# Mutations in a minibinder against a plant lipid transfer family protein

The binder covered a surface with two parts: a helical face, where alanine, proline and isoleucine lay among a few polar side chains, and an extended, leucine-rich segment near the amino terminus. The target was a bifunctional inhibitor/plant lipid transfer protein/seed storage helical domain-containing protein. All structures and effects on binding described here were predicted by computer, and none was measured in a laboratory.

Target sequence: MRFSKCSSFLLLLLLSSSAHGAGECGRVPVANVAIRMAPCAGASQSARAPVSPQCCAAVANIGRNPKCLCAVMLSSTARSAGVKPAVAVTIPKRCNLRNRPVGYKCGAYTLP

Starting binder, 89 residues: MEEEEVERFVEIAKKNIDEWERNGSKPKRTEIGEYKGKPVKLELYPINEDLLLVIILQDGKFYLARLPYGASKEELREVLREFFRLVNQ

Predicted starting complex, target first:
Amino acid sequence: MRFSKCSSFLLLLLLSSSAHGAGECGRVPVANVAIRMAPCAGASQSARAPVSPQCCAAVANIGRNPKCLCAVMLSSTARSAGVKPAVAVTIPKRCNLRNRPVGYKCGAYTLP
Amino acid sequence: MEEEEVERFVEIAKKNIDEWERNGSKPKRTEIGEYKGKPVKLELYPINEDLLLVIILQDGKFYLARLPYGASKEELREVLREFFRLVNQ
């Protein structure tokens, strides 16, 4: 068994959260919605990182419910994947989404 | 028994990851086998110089791992052993 000098070896254990009725993303647990934004993982690393069509499609779909999009960007699932919330909130604007929730309060952040 | 099952997943995952790394690291989803008769899916996404590995079970359970590019079979085996250990709890 190799301990590996590869210190970035990460195992994240995320069992789907039990949802007790409707939450921020309706009946779907926030964690399960958060993996649908996985295509945005790279875009969440820097405000200047490129966005992909898959990332933008995911954000557009989730962002039809701004409460859900916000919960996803602040979720422990996103944090475990290395998402930076301050950067993630910029992604809808970087995708040029027409129906993005401009001005929505998302914890300490405001969606631009 | 379970070790042999893990090794089959390791082989398939490694092939998929190596191909993905050579082919420009575009987001990819594939089925890598079955666990207790249910399909197990693998998704790969780039995140800087690493890959984001998402393992998805039929019932919506999922696991994330972040690995550097060029991860060895041994590193993958360690990830998949831990995944299956936790799934069996």
């Amino acid at each position: 068994m190799r301990f590996s000098k590869c210190s970035s070896f990460l195992l994240l254990l995320l069992l789907s959260s039990s949802a007790h009725g409707a939450g921020e993303c309706g009946r779907v647990p926030v964690a399960n919605v958060a993996i649908r934004m996985a295509p945005c993982a790279g875009a969440s690393q820097s405000a200047r990182a490129p966005v992909s069509p898959q990332c933008c499609a995911a954000v557009a779909n989730i962002g039809r419910n701004p409460k859900c999009l916000c919960a996803v960007m602040l979720s422990s699932t996103a944090r475990s994947a290395g998402v930076k919330p301050a950067v993630a909130v910029t992604i809808p604007k970087r995708c040029n989404l027409r129906n993005r929730p401009v001005g929505y309060k998302c914890g300490a952040y405001t969606l631009p | 028994m379970e070790e042999e099952e893990v090794e089959r997943f390791v082989e398939i995952a490694k092939k998929n990851i190596d191909e993905w790394e050579r082919n420009g690291s575009k987001p990819k989803r594939t089925e890598i086998g079955e666990y207790k008769g249910k399909p197990v899916k693998l998704e790969l996404y780039p995140i800087n110089e690493d890959l984001l590995l998402v393992i998805i079970l039929q019932d919506g359970k999922f696991y994330l791992a972040r690995l550097p590019y060029g991860a060895s079979k041994e590193e993958l085996r360690e990830v998949l052993r831990e995944f299956f250990r936790l799934v069996n709890q």

In the starting model, the binder's second strand lay against the helical face. Binder Glu43 formed a salt bridge with target Arg36, and binder Tyr45 rested on target Ala38 and Pro39. The binder's fourth strand and second helix met the leucine-rich segment. Each design below was made by mutating the binder in the best design so far, and was compared with it.

## Valine 79 to phenylalanine

With valine 79 changed to phenylalanine, predicted affinity was far lower. The valine, in the second helix, had rested against target Phe9. The mutant could not be placed reliably on the target, perhaps because the larger ring crowded that contact.

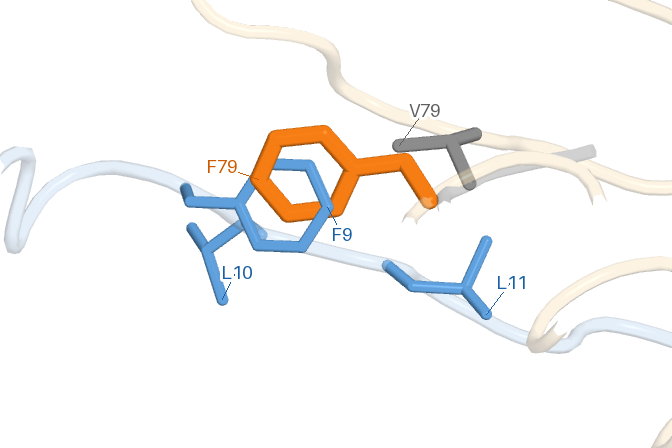
Valine 79 (gray) to phenylalanine (orange), laid onto the earlier pose, with target Phe9, Leu10 and Leu11 in blue. Here and below, any dashes link polar atoms that lie close in one sampled model; a bond that most other predictions lack is treated as absent in the text.

## Proline 68 to leucine and arginine 81 to valine

Mutating proline 68 to leucine and arginine 81 to valine was expected to hurt badly. The proline, in the fourth strand, had only grazed target Ser8, and the arginine, in the second helix, had no lasting target partner. No dependable binding arrangement emerged, a result these sparse contacts did not explain.

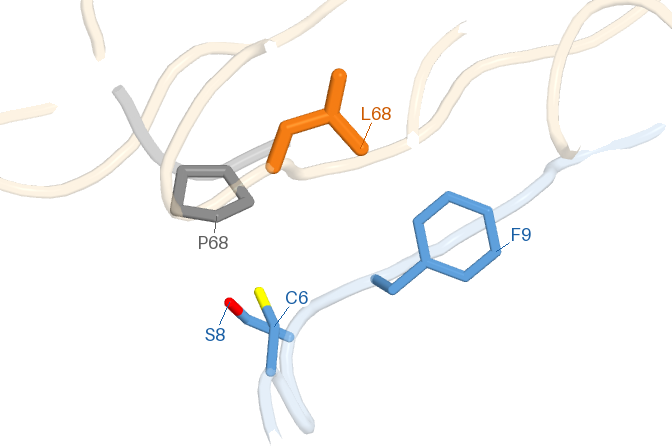
Proline 68 to leucine, overlaid on the earlier pose near target Cys6, Ser8 and Phe9.

## Glutamate 49 to aspartate and tyrosine 63 to alanine

Predicted affinity was higher after changing glutamate 49 to aspartate and tyrosine 63 to alanine. Binder loop position 49 made no persistent target contact in either form. In the fourth strand, the tyrosine had leaned on target Leu13, whereas alanine lightly brushed target Leu11, Leu12 and Leu14. Removing the ring may have let the leucine-rich segment settle along the strand, though neither mutation was tested alone. Both were carried forward.

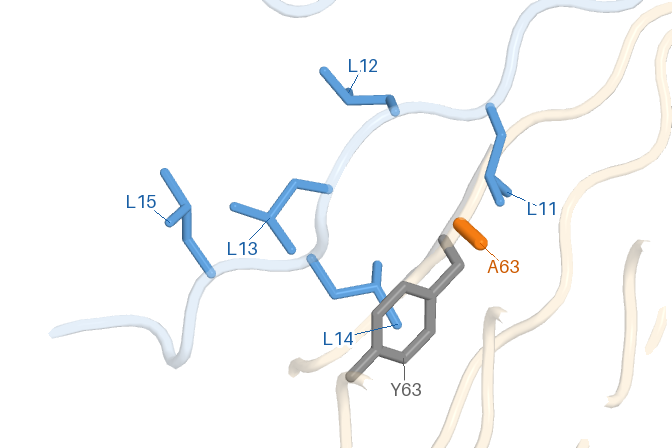
Tyrosine 63 to alanine beside target Leu11 through Leu15.

## Glutamate 82 to alanine

The single mutation of glutamate 82 to alanine was expected to enhance affinity. In the second helix, the glutamate had pressed against target Leu11, which alanine scarcely reached. Binder Leu86 gained contact with target Leu14, while binder Pro27 left target Gln54. A charged group is costly to shield from water, so removing one beside the target's leucines plausibly helped. This became the best design so far.

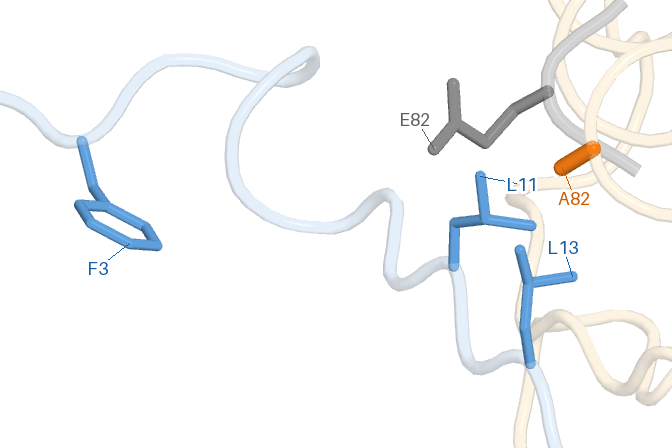
Glutamate 82 to alanine with target Phe3, Leu11 and Leu13.

## Alanine 63 to isoleucine and arginine 66 to methionine

Changing alanine 63 to isoleucine and arginine 66 to methionine gave much lower predicted affinity. Both sat in the fourth strand. The alanine had skimmed target Leu12 and Leu13, while the arginine had paired its backbone with target Leu10 and hydrogen-bonded to target Gln45. The mutant's placement was uncertain, and either added bulk or the loss of a polar side chain could have been responsible.

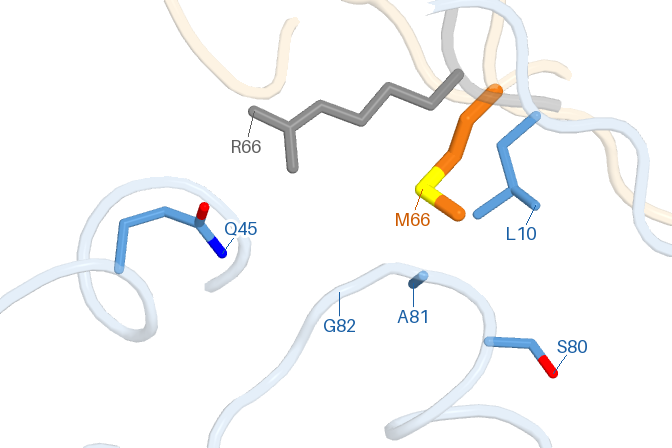
Arginine 66 to methionine, laid onto the earlier pose near target Leu10, Gln45 and Ala81.

## Leucine 64 to tyrosine and leucine 67 to tyrosine

Mutating leucines 64 and 67 to tyrosine was expected to reduce affinity. In the fourth strand, Leu64 had shared a backbone hydrogen bond with target Leu12 and touched target Ala81. Its replacement lay against target Ser80 and Ala81 without that bond, and binder position 67 lost its contact with target Phe9.

The binder shifted, gaining contacts with target Ile35, Ala38 and Gln54, but its Ile47 left target Ala41 and its Asn48 left target Gln45. The new packing apparently did not repay the losses.

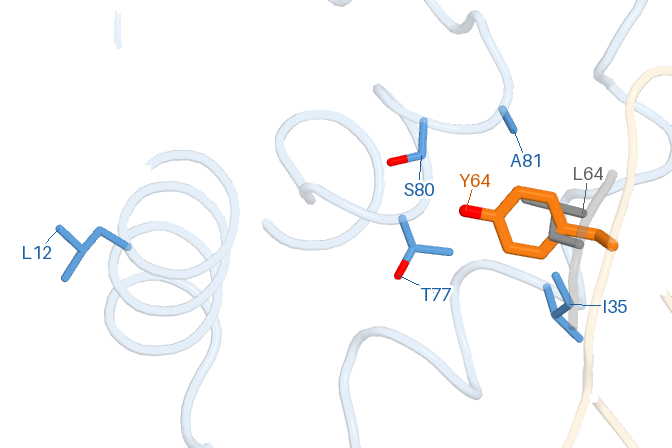
Leucine 64 to tyrosine with target Leu12, Ser80 and Ala81.

## Isoleucine 47 to tyrosine and leucine 64 to tyrosine

Predicted affinity fell steeply when isoleucine 47 to tyrosine was combined with leucine 64 to tyrosine. The isoleucine, in the second strand, had fitted against target Ala41 and Gln45, and the leucine had linked target Leu12 and Ala81. No convincing complex formed. The rings may have been too large for the helical face, but their separate effects were unknown.

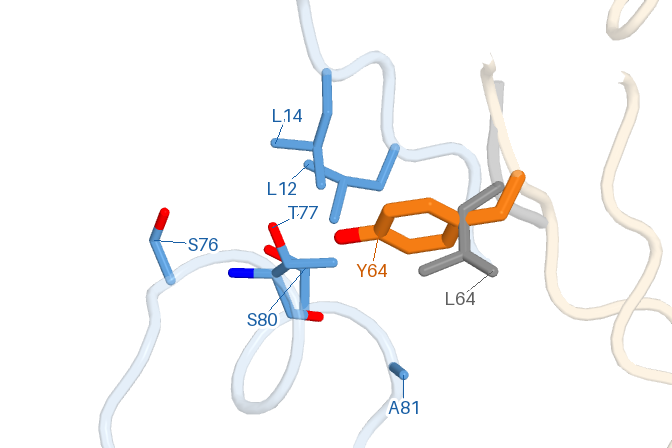
Leucine 64 to tyrosine, overlaid on the earlier pose among target Leu12, Thr77, Ser80 and Ala81.

## Alanine 65 to isoleucine and leucine 67 to phenylalanine

Together, alanine 65 to isoleucine and leucine 67 to phenylalanine were expected to reduce affinity greatly. These fourth-strand residues had contacted target Leu11 and Phe9, respectively. Both replacements were larger and still hydrophobic, yet the binder had no clear position on the target, suggesting that shape mattered as well as oiliness.

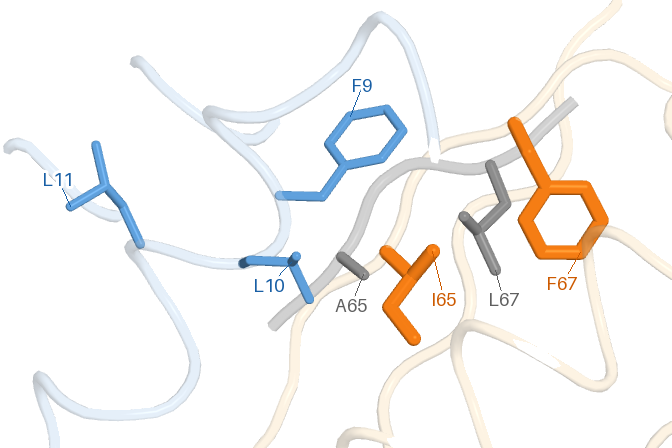
Alanine 65 to isoleucine and leucine 67 to phenylalanine beside target Phe9, Leu10 and Leu11.

## Valine 54 to tryptophan

Changing valine 54 to tryptophan made predicted affinity far lower. The valine, in the third strand, had only just reached target Ile35. Tryptophan left the complex poorly defined, probably because its double ring needed much more room than was available.

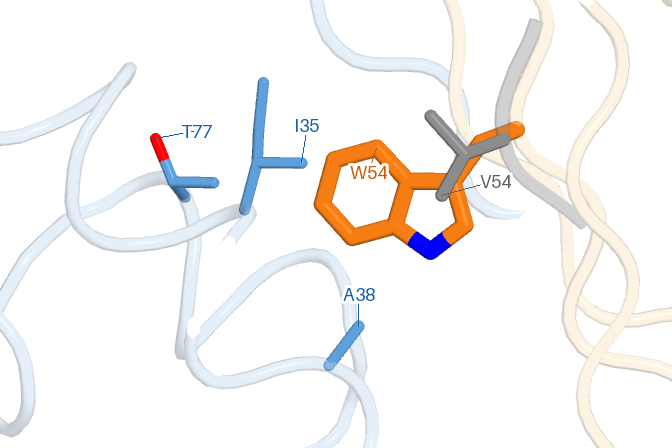
Valine 54 to tryptophan with target Ile35, Ala38 and Thr77.

## Alanine 65 to isoleucine

On its own, alanine 65 to isoleucine was expected to hurt severely. The alanine's methyl group had nestled against target Leu11, and a branched side chain may have held the two strands apart. No reliable placement was found, so this mutation sufficed to reproduce the loss seen when it accompanied phenylalanine 67.

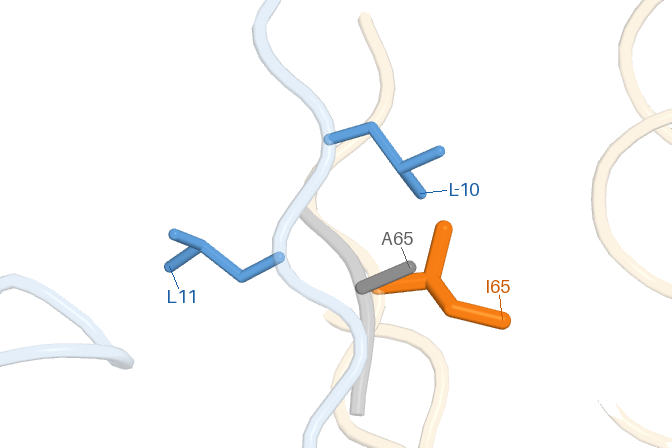
Alanine 65 to isoleucine next to target Leu10 and Leu11.

## Proline 46 to alanine and alanine 82 to arginine

The design with proline 46 to alanine and alanine 82 to arginine had much lower predicted affinity. The proline, in the second strand, had made glancing contact with target Gly42, as had the alanine with target Leu11. The new contacts could not be established. A charge near the target's leucines may again have been unfavorable, although losing the rigid proline could also have mattered.

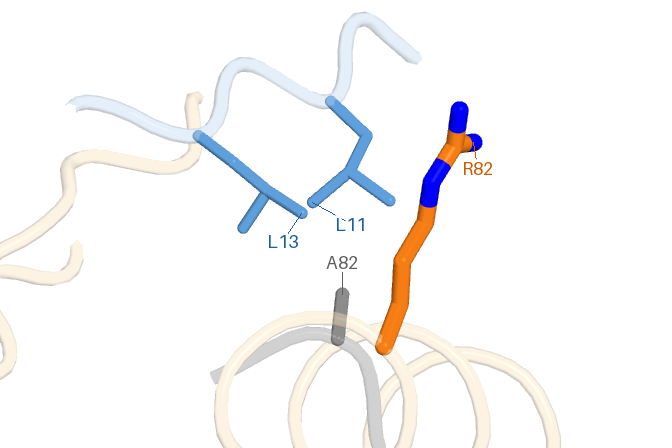
Alanine 82 to arginine, laid onto the earlier pose beside target Leu11 and Leu13.

## Phenylalanine 62 to isoleucine and arginine 66 to alanine

A large drop in affinity was predicted for phenylalanine 62 to isoleucine with arginine 66 to alanine. From the fourth strand, the phenylalanine had spread across target Ala31, Asn32, Ile35 and Thr77, a patch that isoleucine would probably cover less well. The arginine had bonded to target Leu10 and Gln45. With both replaced, the binder lacked a trustworthy position.

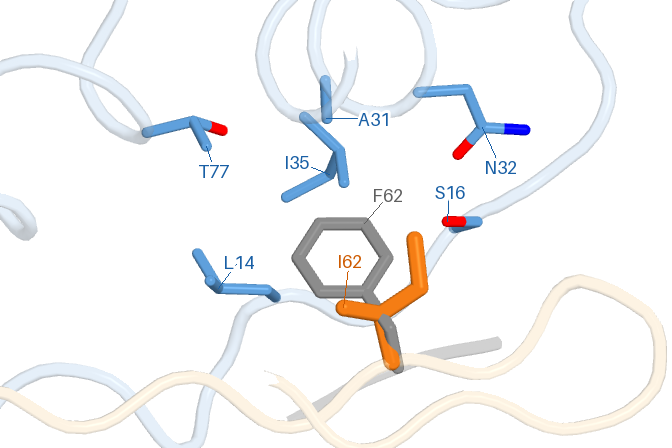
Phenylalanine 62 to isoleucine with target Ala31, Asn32, Ile35 and Thr77.

## Arginine 66 to alanine

Arginine 66 to alanine alone was expected to reduce affinity. The hydrogen bonds to target Leu10 and Gln45 disappeared and the binder shifted, bringing its Leu53 onto target Ala38 and taking its Asn48 off target Gln45. The long polar side chain may have steadied the backbone pairing. This loss was milder than that of the preceding pair, suggesting that replacing binder Phe62 had added harm.

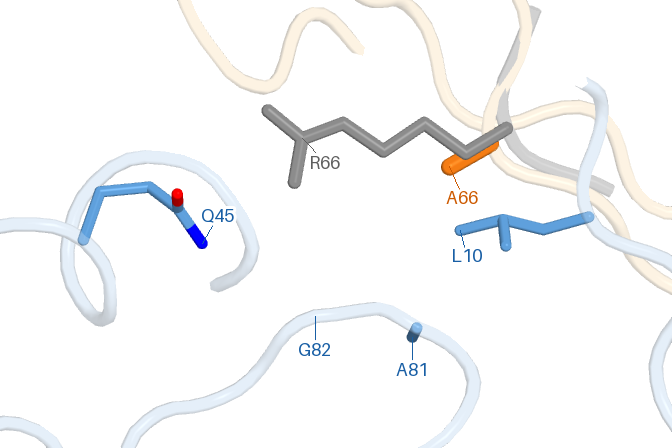
Arginine 66 to alanine near target Leu10, Gln45, Ala81 and Gly82.

## Asparagine 48 to alanine and leucine 52 to valine

Predicted affinity was far lower after mutating asparagine 48 to alanine and leucine 52 to valine. The loop asparagine had rested on target Gln45, but alanine found no regular partner. In the third strand, the leucine had reached target Ala81, whereas valine merely brushed target Ala41. Binder Phe62 also lost target Thr77. Together, the shorter side chains seemed to leave the helical face underpacked.

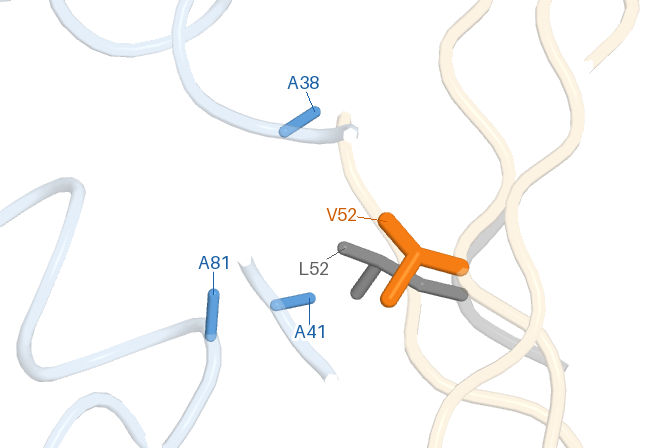
Leucine 52 to valine among target Ala38, Ala41 and Ala81.

## Arginine 29 to isoleucine and valine 54 to isoleucine

Changing arginine 29 to isoleucine and valine 54 to isoleucine was expected to help. The arginine, in the first strand, had held a positive charge near target Arg36, and its neutral replacement made no sustained target contact. Binder Ile54 sat against target Ile35, which valine had hardly reached. Relief of repulsion and fuller packing were both plausible causes, but were not tested separately.

The pairing with the target strand also slid by two residues. The backbones of binder Phe62, Leu64 and Arg66 now bonded to target Ser16, Leu14 and Leu12, respectively, while binder Phe62 left target Thr77 and binder Leu86 left target Leu14. Both mutations were kept in the best design so far.

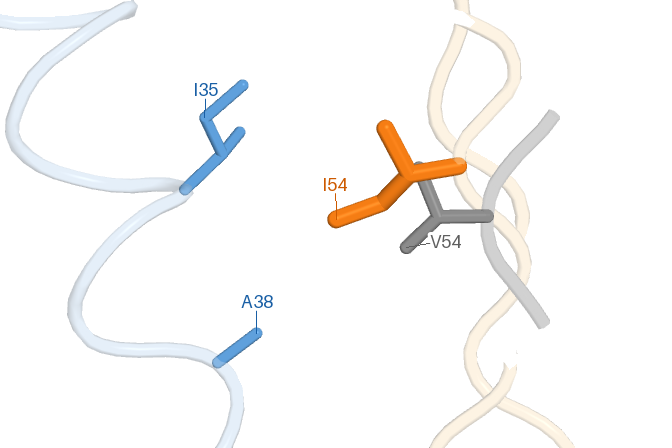
Valine 54 to isoleucine beside target Ile35 and Ala38.

## Phenylalanine 62 to tyrosine and alanine 63 to phenylalanine

With phenylalanine 62 to tyrosine and alanine 63 to phenylalanine, predicted affinity was lower. The tyrosine kept the packing against target Ala31, Asn32 and Ile35 and hydrogen-bonded to target Thr77 and the Ala31 backbone, but the bonds to target Ser16 vanished. Binder position 63 lost its light touch on target Leu13 through Leu15.

Binder Leu64 and Arg66 also lost their backbone pairing, and binder Leu67 left target Leu11. The new polar contacts apparently could not compensate for the loosened strand.

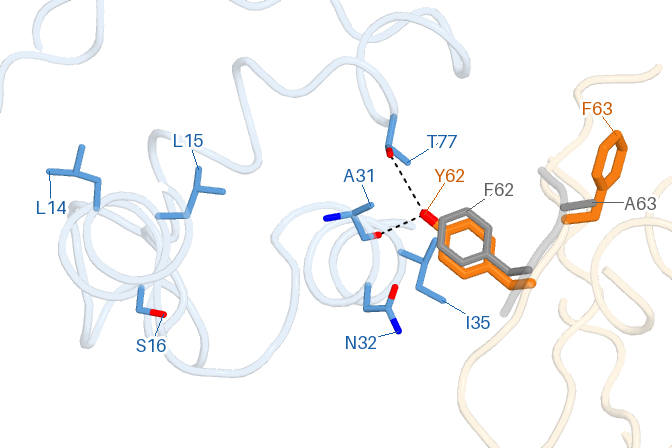
Phenylalanine 62 to tyrosine and alanine 63 to phenylalanine with target Leu14, Ser16, Ala31 and Thr77.

## Arginine 66 to tyrosine and alanine 82 to tyrosine

Mutating arginine 66 to tyrosine and alanine 82 to tyrosine was expected to reduce affinity sharply. The arginine had bonded to the backbones of target Leu12 and Ala81, and the alanine had fitted against target Leu15. No credible complex was obtained, possibly because tyrosine could not match arginine's flexible reach or fit alanine's small space.

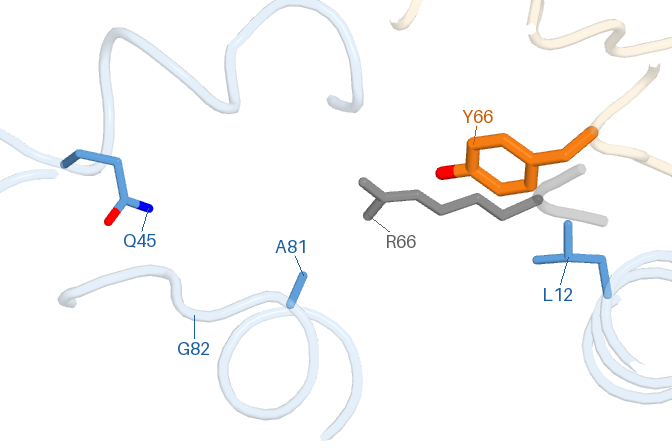
Arginine 66 to tyrosine near target Leu12, Gln45, Ala81 and Gly82.

## The best design overall

The best design had far higher predicted affinity than the start. It carried arginine 29 to isoleucine, glutamate 49 to aspartate, valine 54 to isoleucine, tyrosine 63 to alanine and glutamate 82 to alanine.

Final binder: MEEEEVERFVEIAKKNIDEWERNGSKPKITEIGEYKGKPVKLELYPINDDLLLIIILQDGKFALARLPYGASKEELREVLRAFFRLVNQ

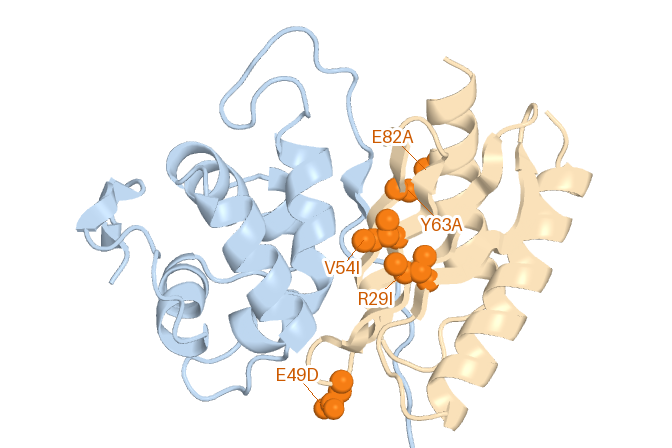
The whole final complex, with the target pale blue, the binder pale orange and side chains that differ from the start as orange spheres.

## What the predictions favored

Along the target's leucine-rich segment, the predictions favored backbone pairing through binder Phe62, Leu64 and Arg66, supported by hydrophobic packing from binder Leu67 and Val79. Small side chains suited the nearby positions. Single mutations supported alanine at binder positions 65 and 82, while the evidence at position 63 came only from pairs.

On the helical face, the favored binder placed aromatic Phe62 and Tyr45 and medium-sized aliphatic Ile47, Leu52 and Ile54 against the target. Its polar residues had matching partners: Glu43 with target Arg36, Asn48 with target Gln45, and Arg66 with the backbone of target Ala81.

The clearest things to avoid in the binder were tryptophan at 54, isoleucine at 65, phenylalanine at 79 and alanine at 66. Paired mutations also argued, less directly, against tyrosine at 64, shortening both 48 and 52, and a positive charge facing target Arg36. Overall, the predictions favored side chains just large enough to meet the target while leaving the strand backbones free to pair.